Redesigning a minibinder for Staphylococcus aureus D-aminoacyl-tRNA deacylase

The target is D-aminoacyl-tRNA deacylase from Staphylococcus aureus.

Target sequence: MKVVVQRVKEASVTNDTLNNQIKKGYCLLVGIGQNSTEQDADVIAKKIANARLFEDDNNKLNFNIQQMNGEILSVSQFTLYADVKKGNRPGFSNSKNPDQAVKIYEYFNDALRAYGLTVKTGEFGTHMNVSINNDGPVTIIYESQDGKIQ

Starting binder: GLSLKAVIFLALFDFAGDNLTFEANTDHESLFNQALEVIAKKKVPAKKVKAFIKMLKEAKKEKDKEEAEVFSEFIKIAEKELKKVKASQ

The predicted pose of the binder on its target:
Amino acid sequence: MKVVVQRVKEASVTNDTLNNQIKKGYCLLVGIGQNSTEQDADVIAKKIANARLFEDDNNKLNFNIQQMNGEILSVSQFTLYADVKKGNRPGFSNSKNPDQAVKIYEYFNDALRAYGLTVKTGEFGTHMNVSINNDGPVTIIYESQDGKIQ
Amino acid sequence: GLSLKAVIFLALFDFAGDNLTFEANTDHESLFNQALEVIAKKKVPAKKVKAFIKMLKEAKKEKDKEEAEVFSEFIKIAEKELKKVKASQ
């Protein structure tokens, strides 16, 4: 399981039917791999909830997202695991089946919510426009395999 | 190591400056082309384009022969873009 964490002043996700917005917090790009599990989601959710990615009064990264009353915009990007091959068609052999991937993705969002975080989402597996107003930048990648941070 | 898409997303966020809009849930060729467009449109400094190429090269080292060839193709294109950026600065 791979999650790109981008610190934002604000972010939104839109398609023809959806427009979800957050203010200060994180925009997440969430990749569910073939072997991703609920344990991977739990470990990454804990890392994100506790991560000290916001500056204190001394300009040191010391506050977590809860201390800043930040929100999460979670965007599914299951193709983060897409194999690169020569030719016109990328391989998806390392990607989880979409129906199984949505269950792990929803579990992950609920794991974040269990920490008391507001989590807004796009529409899973759809074509979406993501707009962000960067804060920093501060960008982190979390990866977990077999319930262990990599 | 990092996948090709993960490297491209990191570069997009580094190139963004204050604001970025991008199309999520696309193939790696489309996403790479978005990165090239951002480089031109936002006049991304040569230093940041060099950092992107370095990330591609480091990620390539951990790939099998077939996947490494795909990385080499994108590295070539990014190096051409770097020349354009240097010529315009």
């Amino acid at each position: 399981m791979k999650v790109v964490v981008q610190r934002v002043k604000e972010a939104s996700v839109t398609n023809d039917t959806l427009n979800n917005q957050i203010k200060k917090g994180y925009c997440l790009l969430v990749g569910i791999g073939q072997n991703s599990t609920e344990q991977d989601a739990d470990v990454i959710a804990k890392k994100i909830a506790n991560a000290r990615l916001f500056e204190d009064d001394n300009n040191k990264l010391n506050f977590n997202i809860q201390q800043m009353n930040g929100e999460i915009l979670s965007v599914s990007q299951f193709t983060l695991y897409a194999d690169v091959k020569k030719g016109n068609r990328p391989g998806f052999s390392n990607s989880k089946n979409p129906d199984q991937a949505v269950k792990i993705y929803e579990y992950f969002n609920d794991a974040l919510r269990a920490y008391g975080l507001t989590v807004k989402t796009g529409e899973f597996g759809t074509h979406m426009n993501v707009s962000i107003n960067n804060d920093g930048p501060v960008t982190i990648i979390y990866e977990s395999q077999d319930g262990k941070i990599q | 190591g990092l996948s090709l898409k993960a490297v491209i997303f990191l570069a997009l966020f580094d190139f963004a400056g204050d604001n970025l809009t991008f199309e999520a849930n696309t193939d790696h060729e489309s996403l790479f082309n978005q990165a090239l467009e951002v480089i031109a449109k936002k006049k991304v400094p040569a230093k940041k384009v060099k950092a992107f190429i370095k990330m591609l090269k480091e990620a390539k080292k951990e790939k099998d022969k077939e996947e490494a060839e795909v990385f080499s193709e994108f590295i070539k294109i990014a190096e051409k873009e770097l020349k354009k950026v240097k010529a315009s600065q």

All structures and outcomes here are computed predictions, and none has been checked by experiment.

The first variant is S30T, in the binder's second helix, where the serine makes no lasting contact with the target. It ranks about level with the starting design, which remains the incumbent, the design to beat. The threonine also stays clear of the target, so its extra methyl group probably has nothing to contribute.

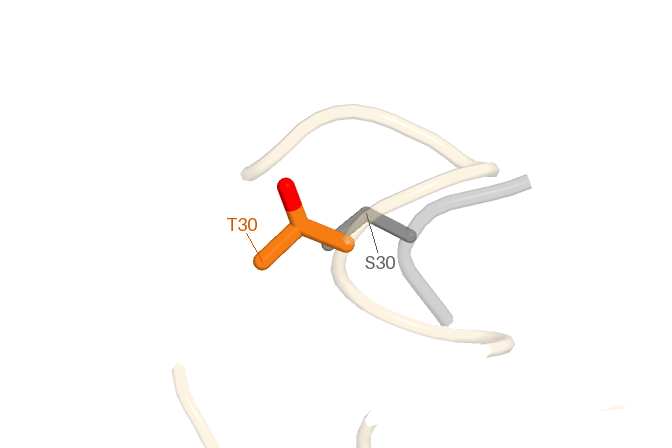
S30T, with the old side chain in gray and the new one in orange; target residues, blue in close-ups, are too distant to appear. Only one of the repeated predictions is pictured each time, with dashes for its possible hydrogen bonds; the text goes by what most predictions agree on, which may be fewer bonds.

F13L changes a first-helix residue whose ring nestles among target V4, Q6, L29 and I132. Computed binding goes down. Of those partners, leucine reaches only Q6. Being hydrophobic is apparently not enough here, and the site seems to need the length and breadth of the ring.

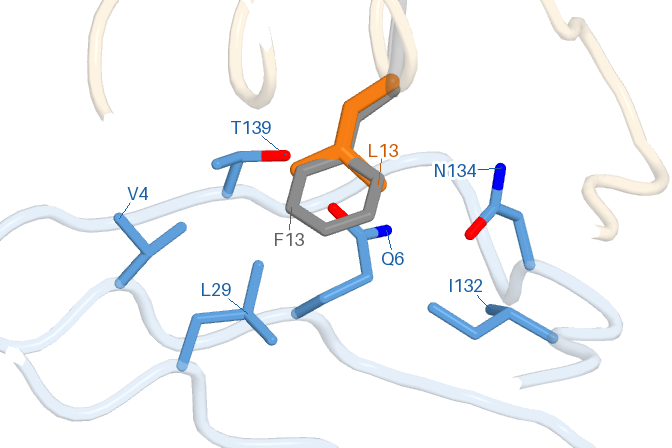
F13L among target V4, Q6, L29, I132, N134 and T139.

F9L and F22Y come together. Binder F9, in the first helix, lies against target L29, Q77 and L80. F22, on the binder's strand, touches target L29 and V130 and pairs with the V130 backbone. This variant ranks far worse, and it cannot be placed on the target with confidence. Shrinking one ring and adding a hydroxyl to the other may spoil the nonpolar cluster around target L29, though either replacement could be responsible.

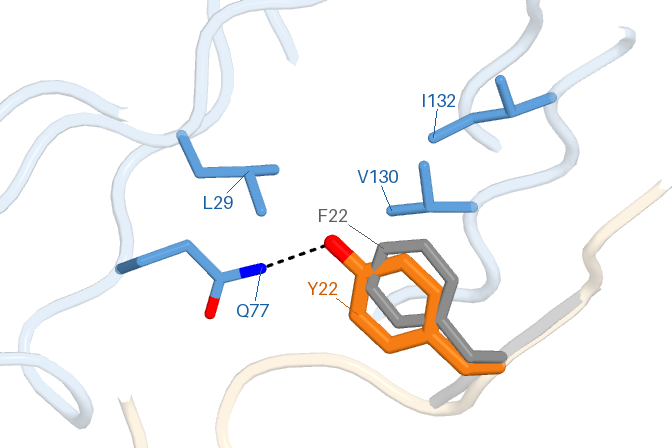
F22Y with target L29, Q77, V130 and I132.

Another pair is F13D, at the ring that meets target V4, Q6, L29 and I132, and E23D, at a strand glutamate that leans on target H127 and hydrogen bonds to it. Predicted affinity decreases sharply, and no reliable binding mode emerges. Burying a carboxylate among nonpolar groups is costly, which makes F13D a natural suspect, but the shorter acid at position 23 may contribute.

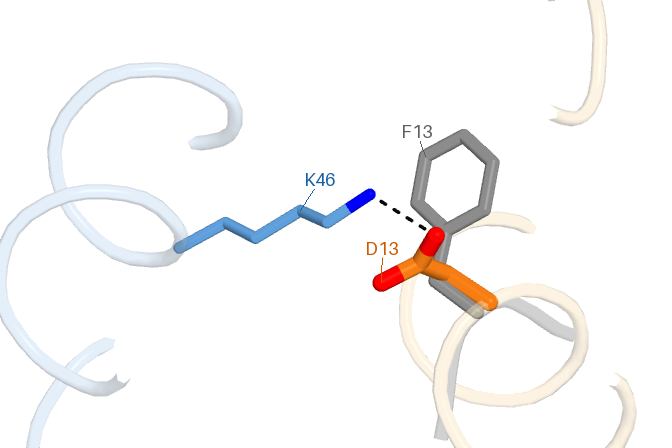
F13D with target K46, the old binder superimposed on the new pose.

E23D is then combined with V70E, shortening the partner of target H127 while changing a fourth-helix valine that rests on target V84. The result is expected to be a much weaker binder, and its placement is too uncertain to read contacts from. A charge beside V84 is plausibly unfavorable. However, E23D is common to this large drop and the previous one, so it cannot be cleared.

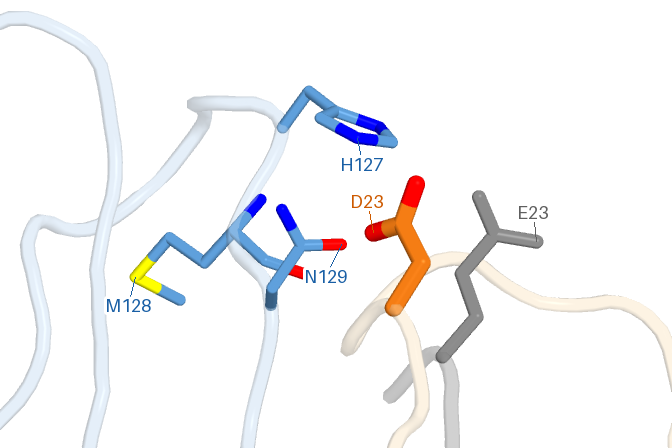
E23D beside target H127, M128 and N129.

A6E replaces a first-helix alanine that only grazes target L80. It ranks higher and becomes the incumbent. The glutamate lies against target K2 and L80 and forms a salt bridge with K2, while binder L10 picks up target T139. The likely explanation is that a longer, acidic side chain can reach a positive charge that alanine leaves unused.

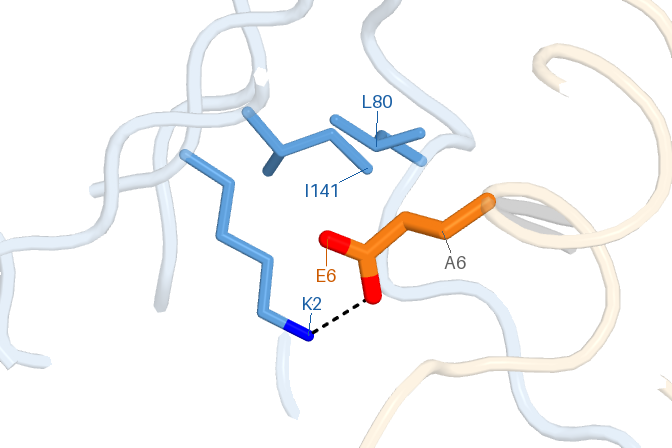
A6E with target K2, L80 and I141.

With E6 carried forward, L20V alters a strand residue that touches target I132 and pairs with its backbone. Predicted affinity decreases. Valine keeps both interactions, but binder G17 and D18 lose their backbone hydrogen bonds to target N134, and new bonds form to target N133 and S131. The shorter, beta-branched side chain may change how the neighboring loop sits.

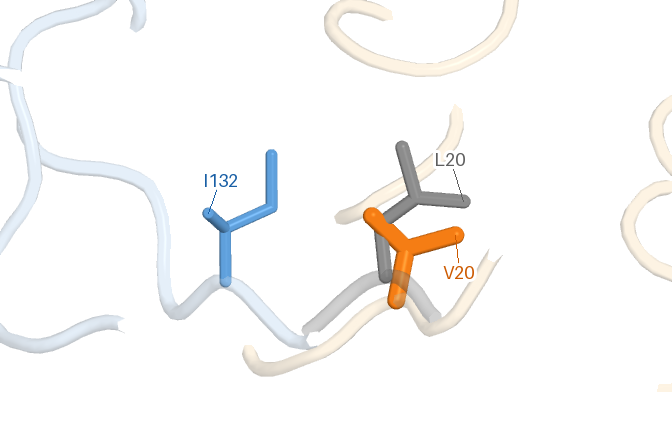
L20V next to target I132.

A87K sits near the end of the fourth helix, where the alanine has no regular target partner. The variant probably ranks lower and is not kept. The lysine finds no partner either. Contacts shift elsewhere, including the loss of binder F13 against target L29, but nothing clearly links them to this replacement.

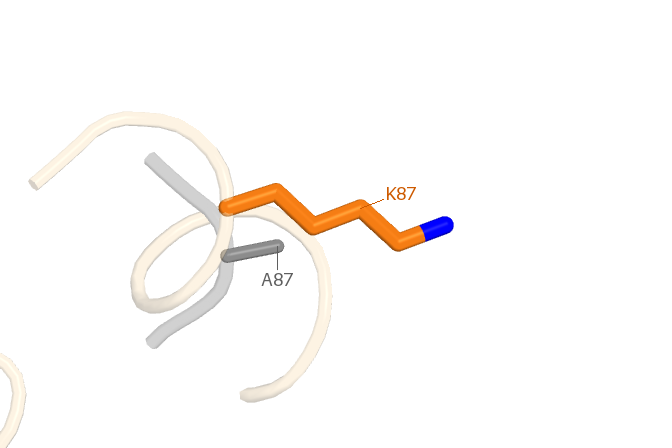
A87K, with no target residue near enough to draw.

K5A, K65P and E66K are made at once. Binder K5, in the first helix, hydrogen bonds to target T79 and touches L80. In the fourth helix, K65 is free of the target and E66 lies against target K85. Computed binding goes up, and all three join the incumbent. A5 fits against target T79 and L80, while P65 and K66 make no persistent contact. A small side chain may suit that target surface, or proline may help define the start of the fourth helix, but the effects cannot be separated.

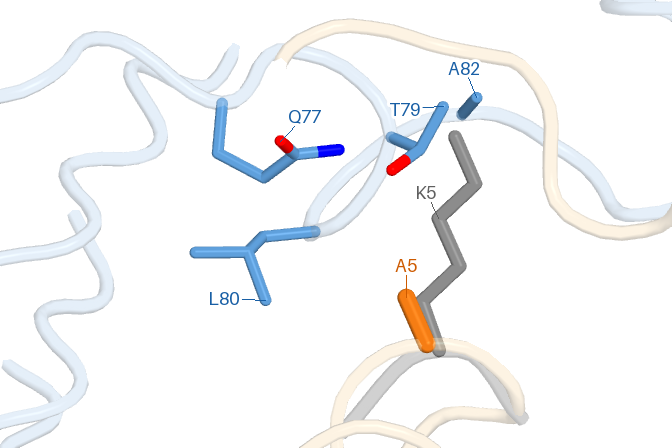
K5A with target Q77, T79, L80 and A82.

T26A comes with P65K, which restores the lysine at a position outside the interface. T26, in the loop after the binder's strand, touches target H127 and hydrogen bonds through its backbone to target T79. The pair ranks worse than the incumbent. A26 merely brushes those residues, K65 stays unengaged, and binder A5 loses target T79. A looser loop or the missing proline could account for the drop.

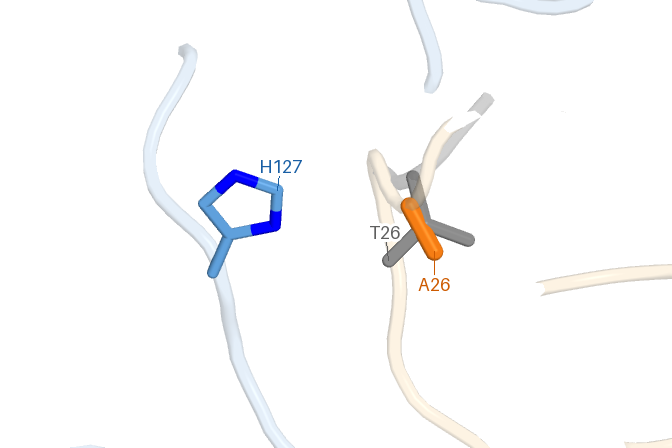
T26A beside target H127.

D18V and E29Q remove two acids. Binder D18, in the loop before the strand, pairs with the backbone of target N134, and E29 in the second helix has no stable partner. This design is expected to be a weaker binder. V18 retains the backbone bond and Q29 remains out of contact, so the local contacts do not explain the result.

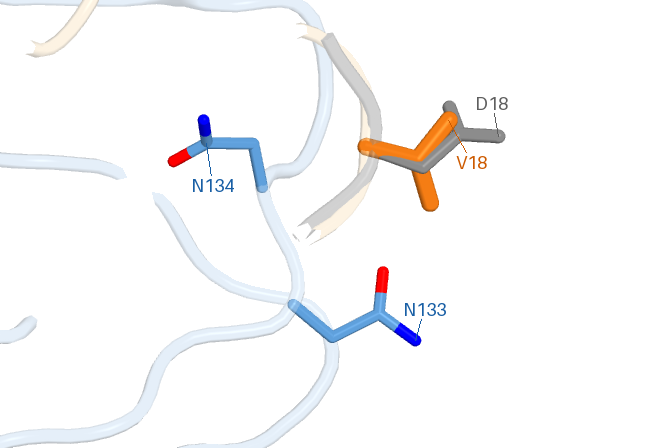
D18V with target N133 and N134.

L10K, T26A and F71Y span three parts of the binder. First-helix L10 covers target T139 and I141, T26 engages target T79 and H127, and fourth-helix F71 just skims target V84. Computed binding goes down. Y71 settles against V84, but K10 keeps only I141 and A26 makes only glancing contacts. Lysine may be a poor substitute for leucine on this largely nonpolar patch, although it is not tested alone.

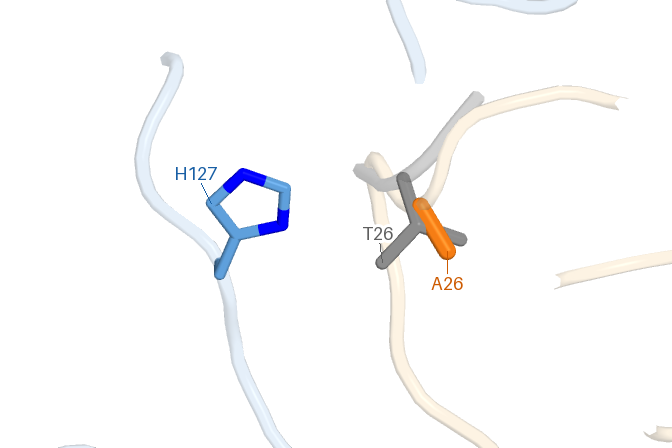
T26A and target H127 in the variant with L10K and F71Y.

L10K and T26A, at the same contacts with target T139, I141, T79 and H127, are also tried with A40S, a second-helix position off the interface. This combination ranks lower. K10 again misses T139, A26 hardly reaches the target, and S40 adds no contact. The repetition casts suspicion on the shared replacements without distinguishing between them.

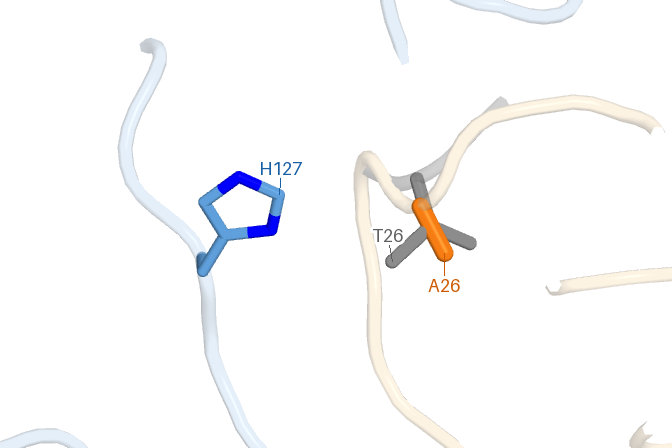
T26A and target H127 in the variant with L10K and A40S.

F13L returns alongside A24W and N25Y. In the incumbent, F13 touches target Q6, L29 and I132, and strand residue A24 pairs with the target M128 backbone. Binder N25, in the following loop, hydrogen bonds with target Q77, F78 and T126. Predicted affinity decreases, and the binder shifts on the target. W24 keeps its pairing, reaches target L29 and V75, and bonds to the S76 backbone. However, L13 retains only Q6, Y25 trades the polar network for contact with target H127, and binder E6 loses its salt bridge. The large rings may gain their contacts by displacing the binder, though F13L is already harmful alone.

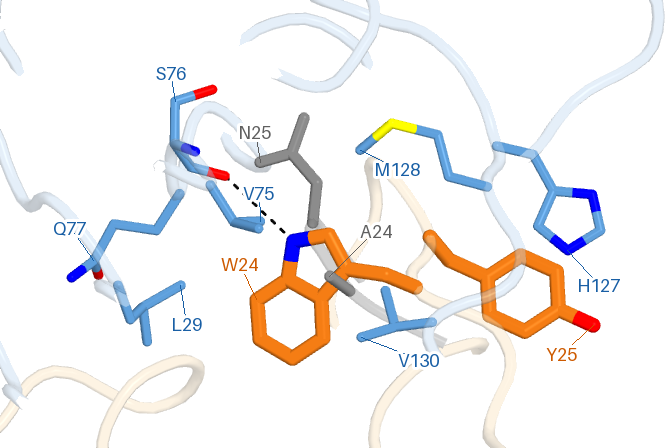
A24W and N25Y with target L29, V75, S76, Q77, H127, M128 and V130.

E6A and K66E undo two earlier replacements, with T26A added. Binder E6 has the salt bridge to target K2 and touches I141, T26 meets target T79 and H127, and K66 has no steady partner. The variant ranks worse. A6 loses the salt bridge, A26 keeps its backbone bond but not H127, and E66 forms a salt bridge with target K85. The new ion pair apparently does not cover the losses, consistent with the benefit of A6E alone.

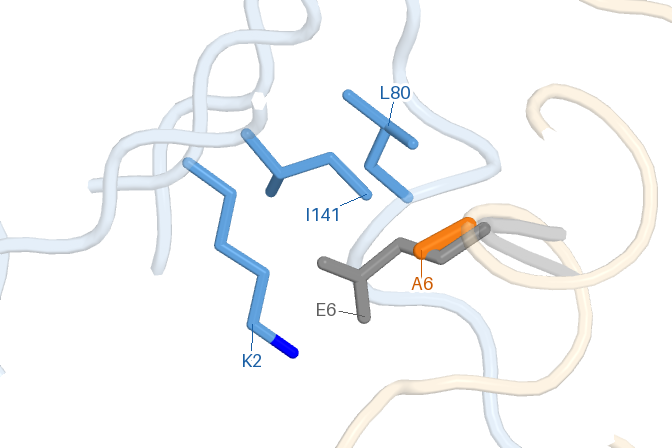
E6A with target K2, L80 and I141.

E23Q and A24L are neighbors on the strand, where E23 hydrogen bonds to target H127 and A24 pairs with target M128. Computed binding is essentially unchanged, so the incumbent stands. L24 preserves the pairing and adds contact with target V75 and V130, while Q23 only grazes target M128 and N129. There seems to be room for leucine, though gains and losses may cancel.

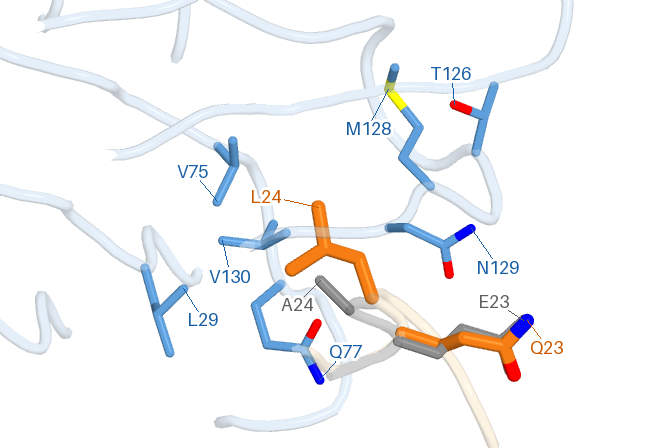
A24L and E23Q with target residues including V75, M128, N129 and V130.

T26A, at the loop contact with target T79 and H127, is now paired with H28M, whose second-helix histidine rests on target V84. The rank holds about steady and neither is kept. M28 still touches V84, and A26 has only faint contacts. Either methionine compensates, or T26A costs little and its earlier companions explain more of those drops.

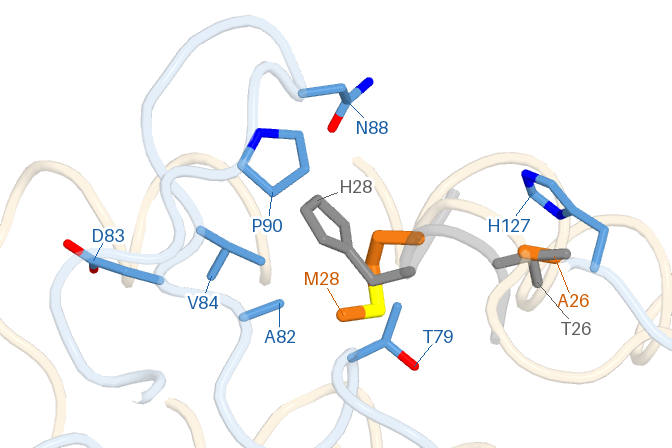
H28M and T26A with target residues including T79, A82, V84 and H127.

T21F and D27F introduce two aromatic rings. Strand residue T21 hydrogen bonds to target S131, and loop residue D27 lightly touches target T79. Computed binding goes down steeply, leaving no trustworthy model of the complex. Phenylalanine cannot supply the threonine's hydrogen bond, and either ring might obstruct docking, but both explanations are conjecture.

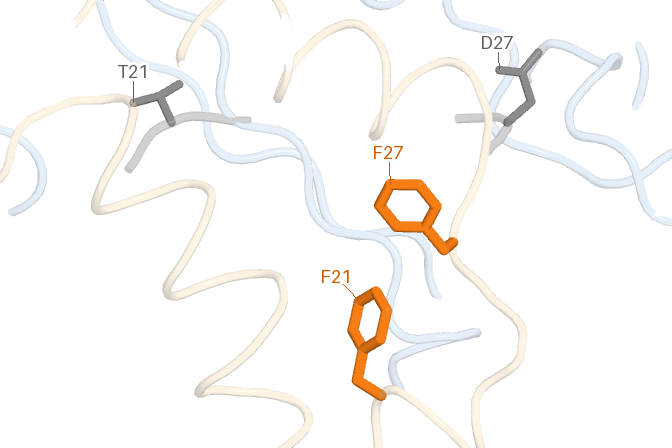
T21F and D27F, with the old binder superimposed on the new pose and no target residue in drawing range.

E23Q is combined with F71V, changing the glutamate bonded to target H127 and the fourth-helix ring that skims target V84. This variant ranks slightly higher and becomes the incumbent. Q23 lies against H127 without the hydrogen bond, and V71 has no lasting target contact. Binder N25 gains a backbone hydrogen bond to H127, and binder H28 meets target T79. The small gain may come from this loop region settling, with neither replacement clearly responsible.

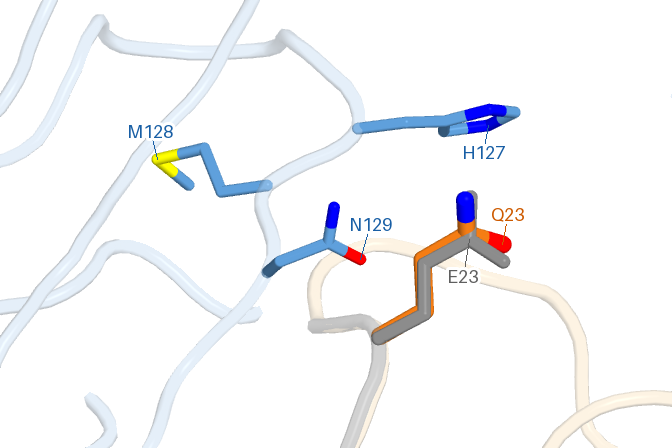
E23Q beside target H127, M128 and N129.

That design is the best overall. It carries K5A, A6E, E23Q, K65P, E66K and F71V, has a confidently predicted interface, and ranks far better than the start.

Final binder: GLSLAEVIFLALFDFAGDNLTFQANTDHESLFNQALEVIAKKKVPAKKVKAFIKMLKEAKKEKDPKEAEVVSEFIKIAEKELKKVKASQ

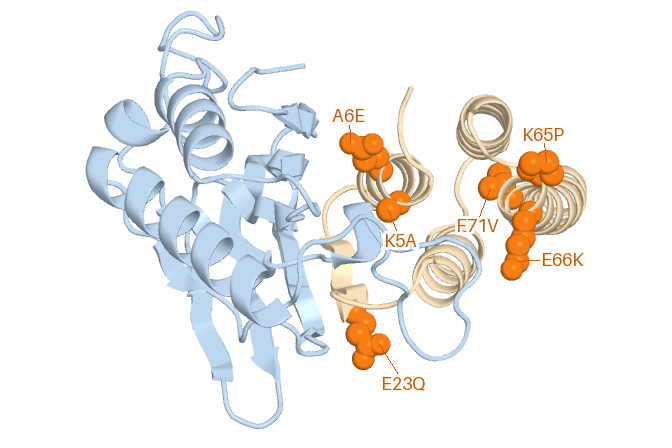
The final complex, with the target in pale blue, the binder in pale orange and side chains that differ from the start as orange spheres.

For this target, the predictions favor a hydrophobic center of binder F9, F13 and F22 around target L29, beside backbone pairing of binder residues 18, 20, 22 and 24 with target N134, I132, V130 and M128. Single replacements give the clearest preferences: phenylalanine over leucine at 13, leucine over valine at 20, and glutamate over alanine at 6, where it reaches target K2.

The remaining preferences rest on combined replacements and are less certain. The favored design has a small A5 against target T79 and L80, a nonpolar L10 over target T139 and I141, and a polar T21 bonded to target S131. Binder N25 supplies a network of hydrogen bonds, binder L4, H28 and V70 gather around target V84, and position 23 accepts glutamate or glutamine beside target H127. The predictions argue against shrinking the central rings, putting charges at binder positions 10, 13 or 70, using aspartate at 23, and adding bulky aromatics along the strand and its following loop.